# Side-chain swaps in a minibinder against a Vibrio DUF2787 domain-containing protein

Target sequence: MITLSIISPNSPLSFDAQWLHRLCSSLDKLTTAPFRRHSKNLCLRFTLSQTQAVDITLCQQGNDNWRIERIDHWHKLNTNQPAILHLFDFKKRLFQSLDTPRYSMNLMQHEPTLKASFELWQSTFLQTKIIDAQLRLLP

Starting minibinder, 78 residues: PSPEMIELTKKFFKQLIDLVKAGDKQGLADLRKKIKDAGISASAIKRDSAKYAVKNKVKLDFDHLKVVFIFIRDLYNS

Co-folded model of the target and the binder:
């Protein structure tokens, strides 16, 4: 029996089980098993406000198991390109936030602040009302 | 770190969260000076305020979170 699952990436960050469950529920609601079987990459977009959204990029691992590759939390400004509020790129192992230049997740000096940033971000996401959830297909 | 420094850091990260939620810009400016004068690193404040907020399930939205990260950025740069 094949069961839809979303697994955490290989990283020093711990993922909250309720957060993963909410993500998995959203993927299940927005797709079908046959659609997912034929897809290599999917992107879930959660609209948080008129100006903020979170994009979560997932990669098929086979047997309906999906690994999180990247989390993009961005803010659309009035006149220009979206600004990155948080970036957790698990494939390239890069982290960025408003207070931190883009740096490698492997650097030990940044690991405590990276963990703290992700913990807080994840907790804030769980408390935030999601206005809309969409599936975006990647080329 | 000394017990005195640990307790002072706890005081400051709690104050940071409270001031952000209250929108108290002058209080945040005063707190930034106190943190600098105490020699507490911006990374320690970030880490400990995040742990406090998560442990106590402090209600924050992403606008509050943005203010927290701007405060930390300014602390690094000052």
């Amino acid at each position: 029996m094949i069961t839809l699952s979303i697994i955490s990436p290989n990283s020093p960050l711990s993922f909250d089980a309720q957060w993963l469950h909410r993500l998995c529920s959203s993927l299940d609601k927005l797709t079908t098993a046959p659609f997912r079987r034929h897809s290599k990459n999917l992107c879930l977009r959660f609209t948080l406000s008129q100006t903020q959204a979170v994009d979560i990029t997932l990669c098929q691992q086979g047997n309906d198991n999906w690994r999180i590759e990247r989390i993009d939390h961005w803010h659309k400004l009035n006149t220009n390109q979206p600004a990155i509020l948080h970036l957790f790129d698990f494939k390239k192992r890069l982290f960025q936030s408003l207070d931190t230049p883009r740096y490698s997740m492997n650097l030990m000096q940044h690991e405590p602040t990276l963990k703290a940033s992700f913990e807080l971000w994840q907790s804030t996401f769980l408390q935030t009302k999601i206005i809309d959830a969409q599936l975006r297909l990647l080329p | 770190p000394s017990p005195e420094m640990i307790e002072l850091t706890k005081k400051f990260f709690k104050q940071l969260i409270d001031l952000v939620k209250a929108g108290d810009k002058q209080g945040l400016a005063d707190l930034r000076k106190k943190i600098k004068d105490a020699g507490i690193s911006a990374s320690a404040i970030k880490r400990d305020s995040a742990k406090y907020a998560v442990k106590n399930k402090v209600k924050l939205d992403f606008d509050h979170l943005k203010v927290v990260f701007i405060f930390i950025r300014d602390l690094y740069n000052s």

The site on this DUF2787 protein combined a helical face, including target Ala116, Leu120 and Phe125, with neighbouring strands and a loop carrying target Asp99. The binder faced it mainly with helices 3 and 4. All structures and changes in binding here came from prediction, not measurement.

Each round changed the parent, meaning the best design up to that point. Residues belong to the binder unless marked as the target's.

## Round 1: p.Tyr76Arg

Tyr76, in helix 4, only grazed target Asp99 and Thr113. Predicted affinity rose with arginine, and the swap was carried forward. Arg76 formed a salt bridge with target Asp99 and a hydrogen bond to its backbone, while Lys46 lost its hydrogen bond to target Ser117. A flexible polar side chain may have suited this loop better than an aromatic ring.

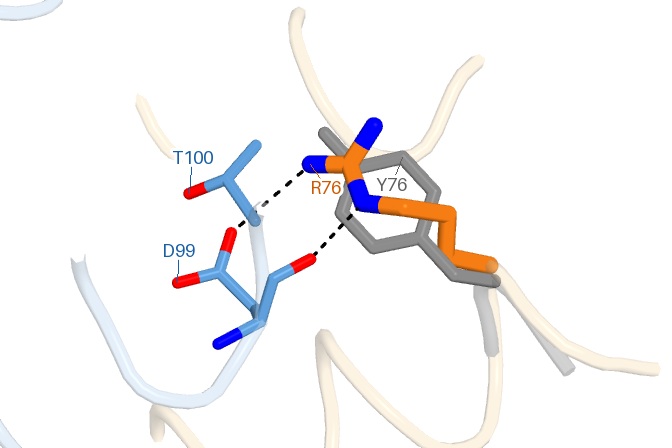
Close-up of p.Tyr76Arg with the old binder laid onto the new pose, showing the old side chain in gray, the new in orange, and target Asp99 and Thr100 in blue. Throughout, dashed lines are the polar contacts of just the one model drawn; a bond that most other predictions lack is treated as absent in the text.

## Round 2: p.Ile72Leu

Ile72, in helix 4, rested against target Asp99. The leucine variant came out far ahead in the prediction and became the parent. Leu72 touched the same residue, but Lys46 gained target Ala116 and its bond to target Ser117, Phe69 reached target Ser97, and Arg76 lost its salt bridge. Leucine lacks isoleucine's branch next to the backbone and generally suits helices better, which may have helped seat its neighbours.

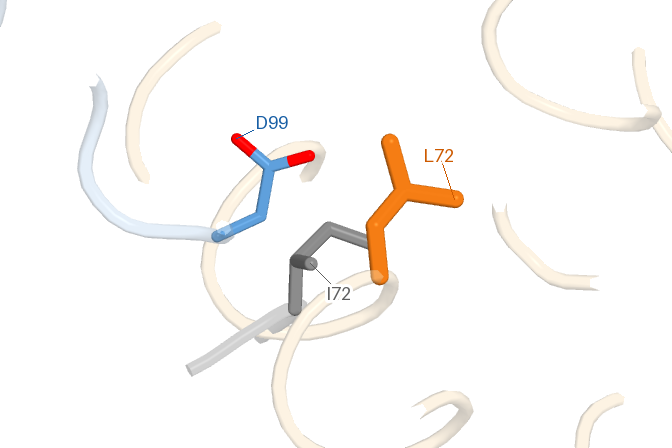
The p.Ile72Leu swap beside target Asp99.

## Round 3: p.Ala50Val

Ala50, in helix 3, sat against target Ala116 and Leu120. Predicted affinity fell sharply, and the parent stayed. Val50 kept both partners, but Lys46 lost its contacts with target Ala116 and Ser117. The added methyl groups probably crowded a close approach between helices, a cost that new contacts from Val54 and Arg73 did not offset.

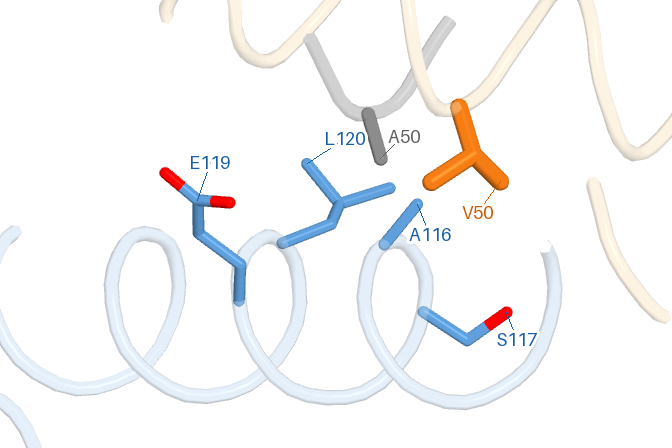
The p.Ala50Val swap with target Ala116, Ser117, Glu119 and Leu120.

## Round 4: p.Lys59Gly

Lys59, in the loop before helix 4, made only glancing contact with target Gln127. Glycine came out behind in the prediction and was dropped. The contacts were essentially unchanged and did not explain the result. One possibility is that glycine loosened the loop, making its bound shape costlier to adopt.

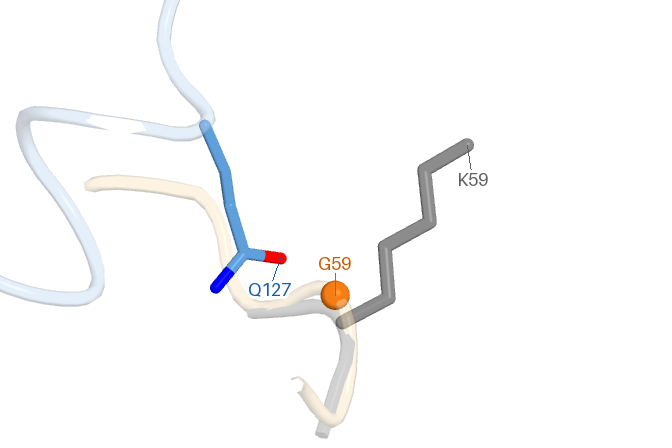
The p.Lys59Gly swap near target Gln127.

## Round 5: p.Ala50Val/p.Arg73Tyr

Ala50 lay against target Ala116 and Leu120, and Arg73, in helix 4, against target Asp99. The modelled interface deteriorated greatly, so neither swap was kept. Tyr73 added target Leu98, but Val50 lost target Leu120, and Lys46 again lost its bond to target Ser117. Valine's showing in round 3 made it the likely cause, leaving tyrosine's own effect uncertain.

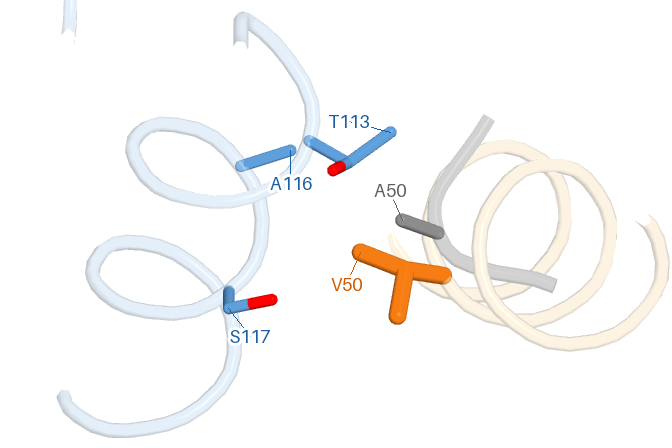
The p.Ala50Val swap, with the old binder laid onto the new pose, near target Thr113, Ala116 and Ser117.

## Round 6: p.Leu72Glu

Leu72 gave target Asp99 an uncharged neighbour. With glutamate, predicted affinity fell steeply, and leucine was retained. Glu72 placed a negative charge close to that aspartate, and Lys46 lost its hydrogen bond to target Ser97. Repulsion and the loss of a nonpolar packing surface probably both contributed.

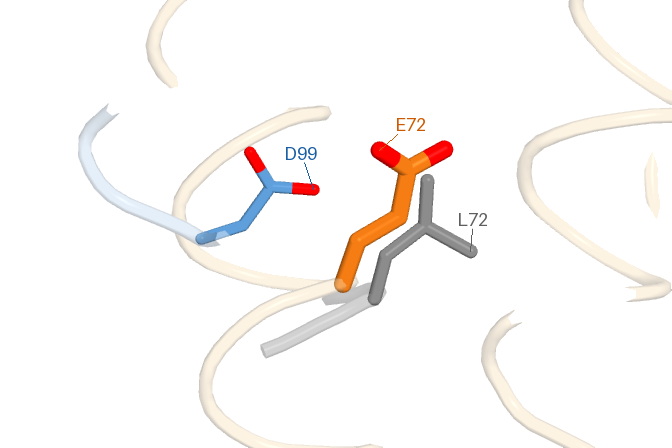
The p.Leu72Glu swap next to target Asp99.

## Round 7: p.Ala50His/p.Ala53Leu

In helix 3, Ala50 contacted target Ala116 and Leu120, while Ala53 just brushed the latter. The pair came out behind in the prediction and was set aside. His50 leaned on target Glu119 instead of alanine's partners, and Leu53 gained no firm contact. Histidine may have been too large for alanine's space, although the two swaps were not separated.

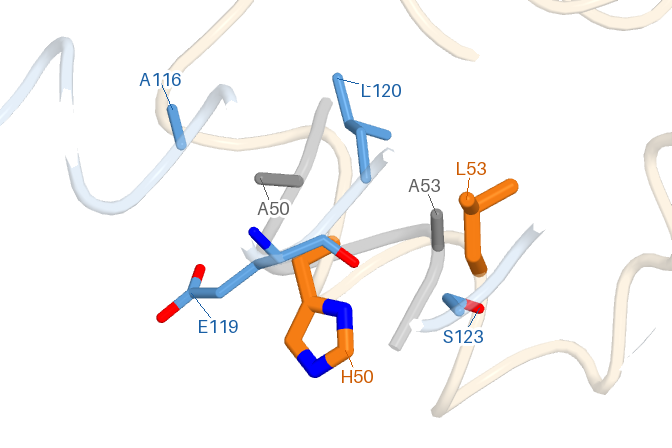
The p.Ala50His/p.Ala53Leu swaps with target Ala116, Glu119, Leu120 and Ser123.

## Round 8: p.Lys46Gln/p.Ala53Pro

Lys46, in helix 3, formed a salt bridge with target Asp99 and hydrogen bonds to target Ser97 and Ser117; Ala53 scarcely reached target Leu120. A large fall in predicted affinity left the parent in place. Gln46 kept the bond to target Ser117 but lost the other polar links, and Pro53 remained peripheral. Removing the charge and putting proline inside a helix could each have been costly.

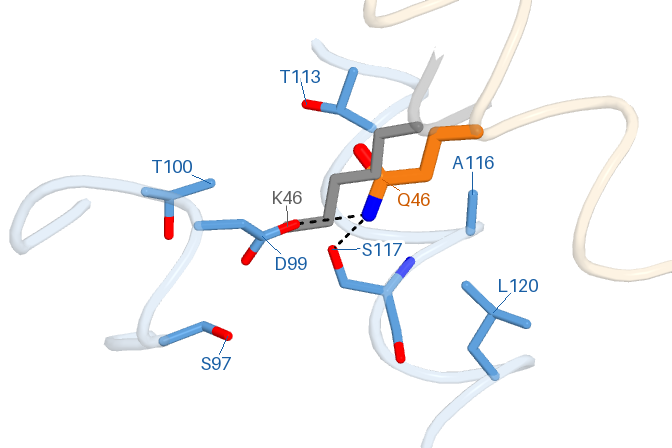
The p.Lys46Gln swap among target Ser97, Asp99, Thr113, Ala116 and Ser117.

## Round 9: p.Phe62Leu

Phe62, in helix 4, nestled among target Leu48, His73, Trp121, Thr124, Phe125 and Thr128. The modelled interface deteriorated severely, and the swap was discarded. Leu62 reached only target Leu48, Gln52 and Thr128. Although hydrophobic, leucine apparently lacked the size and flat shape needed to engage the pocket's aromatic residues.

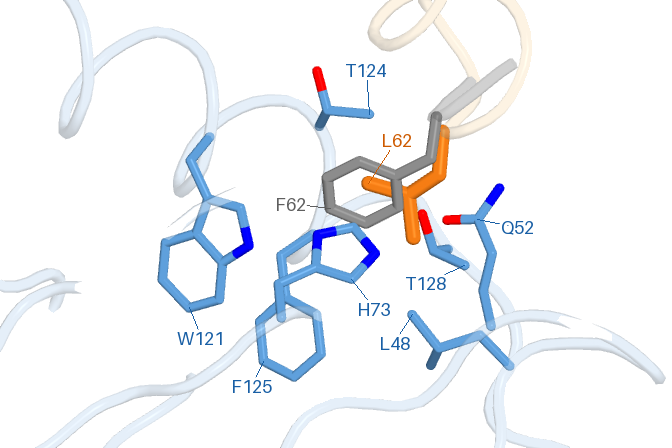
The p.Phe62Leu swap among target Leu48, Gln52, His73, Trp121, Thr124, Phe125 and Thr128.

## Round 10: p.Asp61Asn/p.Phe62His

Loop residue Asp61 skimmed target Thr124, beside the pocket occupied by Phe62. Predicted affinity fell, and the parent was unchanged. Asn61 stayed marginal. His62 kept most pocket contacts and hydrogen-bonded to target Thr128 and the backbone of target Phe125, but lost target Trp121. A smaller polar ring seemed only a partial substitute, though Asn61 may also have mattered.

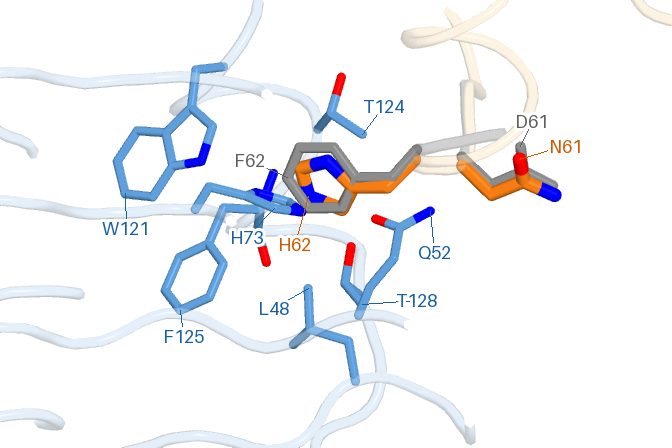
The p.Asp61Asn/p.Phe62His swaps with target Leu48, His73, Trp121, Thr124, Phe125 and Thr128.

## Round 11: p.Ser49Tyr

Ser49, in helix 3, was at the edge of contact with target Leu120. Tyrosine finished behind in the prediction and was not kept. Its ring settled against that leucine, but Lys46 lost target Ala116 and its bond to target Ser117. The extra bulk may have disturbed more than it added.

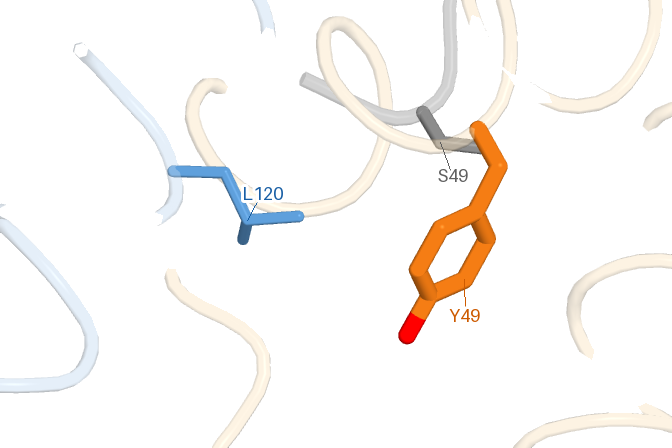
The p.Ser49Tyr swap beside target Leu120.

## Round 12: p.Lys46Tyr

Lys46 linked target Ser97, Asp99 and Ser117 through polar contacts. Tyrosine left the design far behind in the prediction, so lysine stayed. Tyr46 lay along target Thr113, Ala116 and Ser117 and bonded to that serine, but reached neither target Ser97 nor Asp99. Arg73 picked up a salt bridge to the aspartate without rescuing the design, suggesting that the placement of the positive charge mattered.

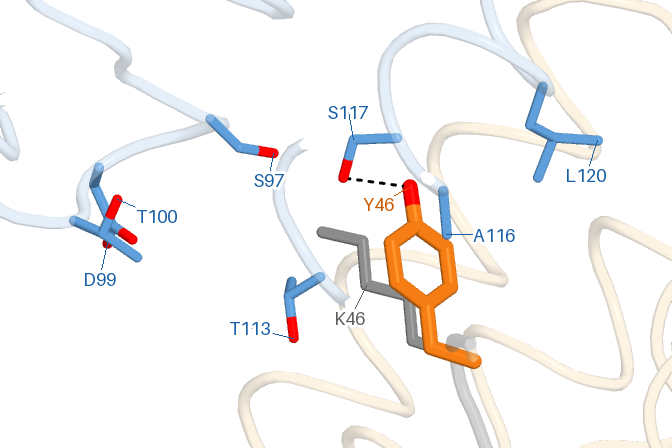
The p.Lys46Tyr swap with target Ser97, Asp99, Thr113, Ala116 and Ser117.

## Round 13: p.Val58Gln

Loop residue Val58 hydrogen-bonded through its backbone to target Gln127. The modelled interface deteriorated, and valine was retained. Gln58 lost the bond and hardly met its partner. Since either residue offers the same backbone groups, the side chain probably acted by changing how the loop sat.

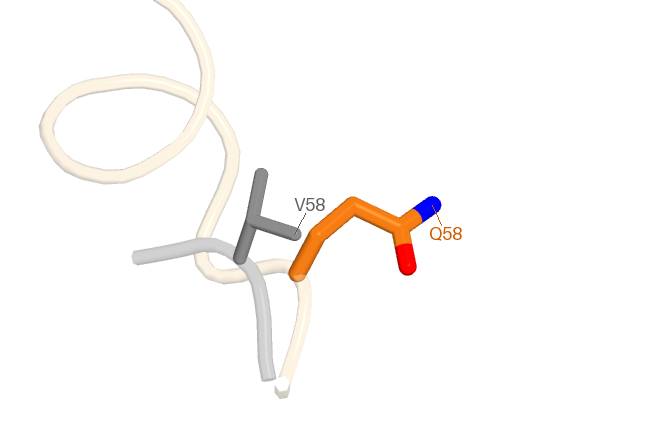
The p.Val58Gln swap, with no target residue close enough to be drawn.

## Round 14: p.Phe13Ala/p.Phe69Leu

Phe13, in helix 1, had no consistent target contact; Phe69, in helix 4, touched target His86, Ser97, Asp99 and Leu120. Predicted affinity rose, and both swaps entered the parent. Ala13 remained off the interface, while Leu69 met target Leu85, His86 and Leu98. Lys46 traded target Ala116 and Ser117 for target Thr113, which Arg47 also reached. Leucine may have fitted the strand surface better, but neither swap could be credited alone.

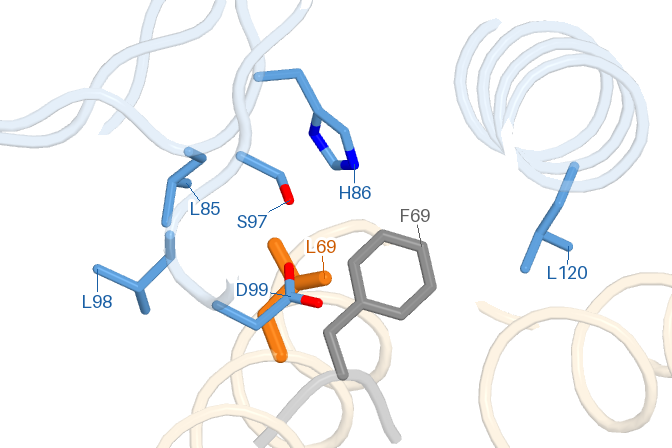
The p.Phe69Leu swap among target Leu85, His86, Ser97, Leu98, Asp99 and Leu120.

## Round 15: p.Lys51Arg/p.Arg76Glu

Lys51, in helix 3, grazed target Ala116, and Arg76 bonded to the backbone of target Asp99. Predicted affinity held about level, and the parent stayed. Arg51 only brushed target Pro112 and Ala116, while Glu76 made no lasting contact. Arginine's bond therefore looked dispensable in this setting, and round 1 may have owed something to removing tyrosine.

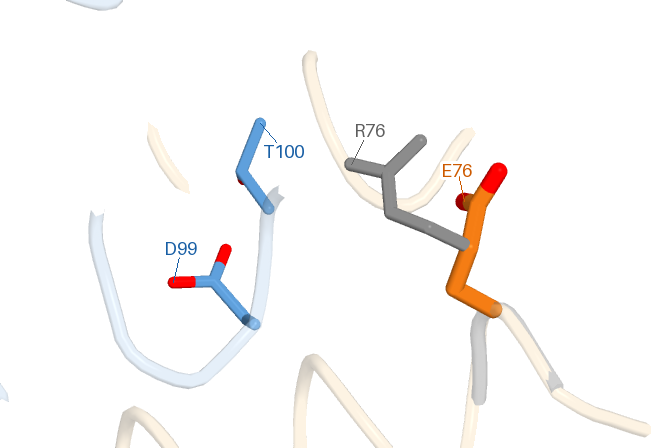
The p.Arg76Glu swap with target Asp99 and Thr100.

## Round 16: p.Lys66Met

Lys66, in helix 4, lay against target His75 and Leu85 and hydrogen-bonded to the histidine. Methionine came out roughly even in the prediction and was not adopted. It kept both packing partners without the bond, suggesting that lysine's nonpolar stem mattered more here than its charged tip.

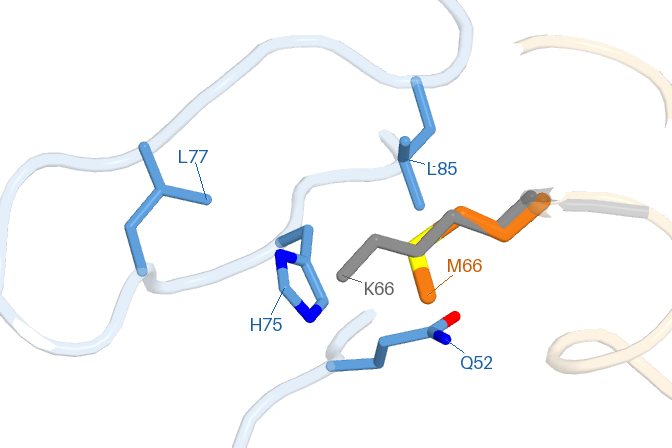
The p.Lys66Met swap with target Gln52, His75, Leu77 and Leu85.

## Round 17: p.Lys66Pro

The parent's Lys66 spanned target His75 and Leu85. With proline, the modelled interface deteriorated drastically, and the swap was rejected. Pro66 kept only the leucine contact, and Arg47 lost target Pro112 and Thr113. Since methionine had been tolerated, the likely problems were proline's short reach and its strain on the helix.

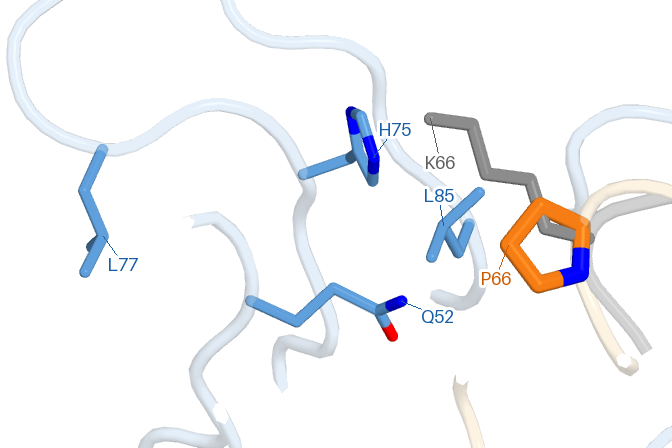
The p.Lys66Pro swap with target Gln52, His75, Leu77 and Leu85.

## Round 18: p.Leu72Lys/p.Arg76Ser

Leu72 rested on target Asp99, and Arg76 bonded to that residue's backbone. Predicted affinity fell heavily, so both were retained. Lys72 touched the aspartate without forming a salt bridge, and Ser76 had no stable contact. Rounds 6 and 15 pointed toward position 72, which seemed to suit neither charge, though this pair did not isolate it.

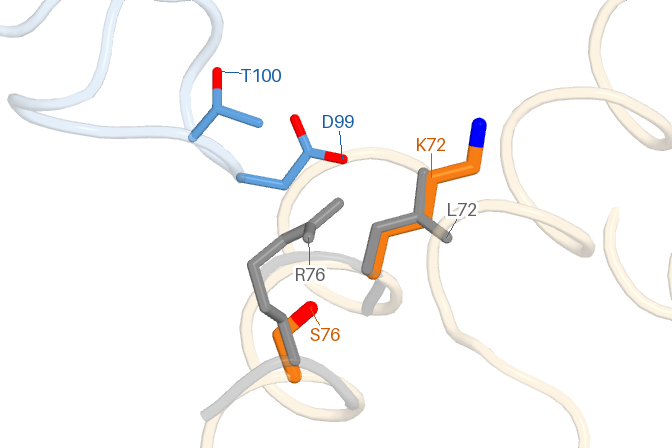
The p.Leu72Lys/p.Arg76Ser swaps near target Asp99 and Thr100.

## Round 19: p.Phe62Leu/p.Arg73Tyr

Phe62 filled the pocket containing target His73, Trp121 and Phe125, while binder Arg73 touched target Asp99. This variant came out far behind in the prediction and was dropped. Leu62 again lost those aromatic partners, and Tyr73 kept the aspartate contact. As in round 9, poor filling of the pocket was the likely cause.

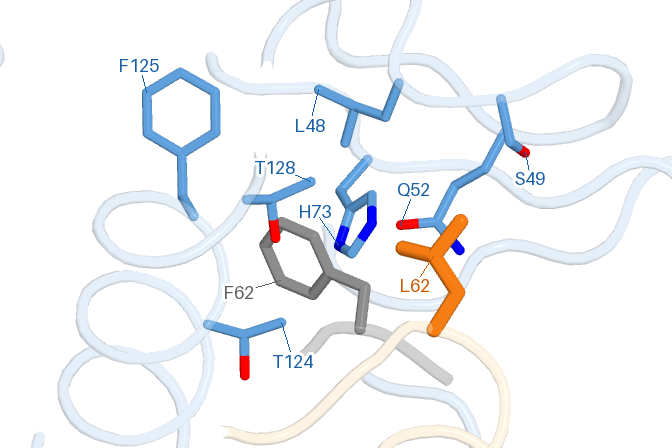
The p.Phe62Leu swap with target Leu48, Gln52, His73, Thr124, Phe125 and Thr128.

## The final design and what the predictions favored

The overall best was the round 14 design, carrying p.Phe13Ala/p.Phe69Leu/p.Ile72Leu/p.Tyr76Arg. It came out far ahead of the start in the prediction, with a confidently modelled interface.

Final sequence: PSPEMIELTKKFAKQLIDLVKAGDKQGLADLRKKIKDAGISASAIKRDSAKYAVKNKVKLDFDHLKVVLIFLRDLRNS

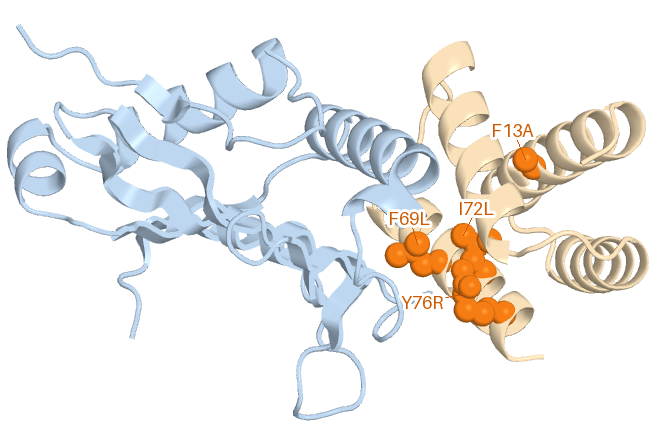
The whole final complex, with the target in pale blue, the binder in pale orange and side chains that differ from the start as orange spheres.

The predictions favored a large, nonpolar aromatic ring at binder position 62, reaching target Trp121 and Phe125. Around target Asp99 they favored a division of labour, with Lys46 supplying the salt bridge and Leu72 the uncharged packing. Position 50 did best as a small alanine against target Ala116 and Leu120. Leucine at 69 was favored together with Ala13. Position 66 accepted a long side chain with or without charge, and arginine at 76 outranked tyrosine but appeared replaceable.

The predictions argued against extra bulk at 49 or 50, either charge at 72, loss of the lysine at 46, smaller side chains at 62 and proline in the contacting helices. They also favored keeping Val58 and Lys59 in the connecting loop, even though those side chains made little contact with the target.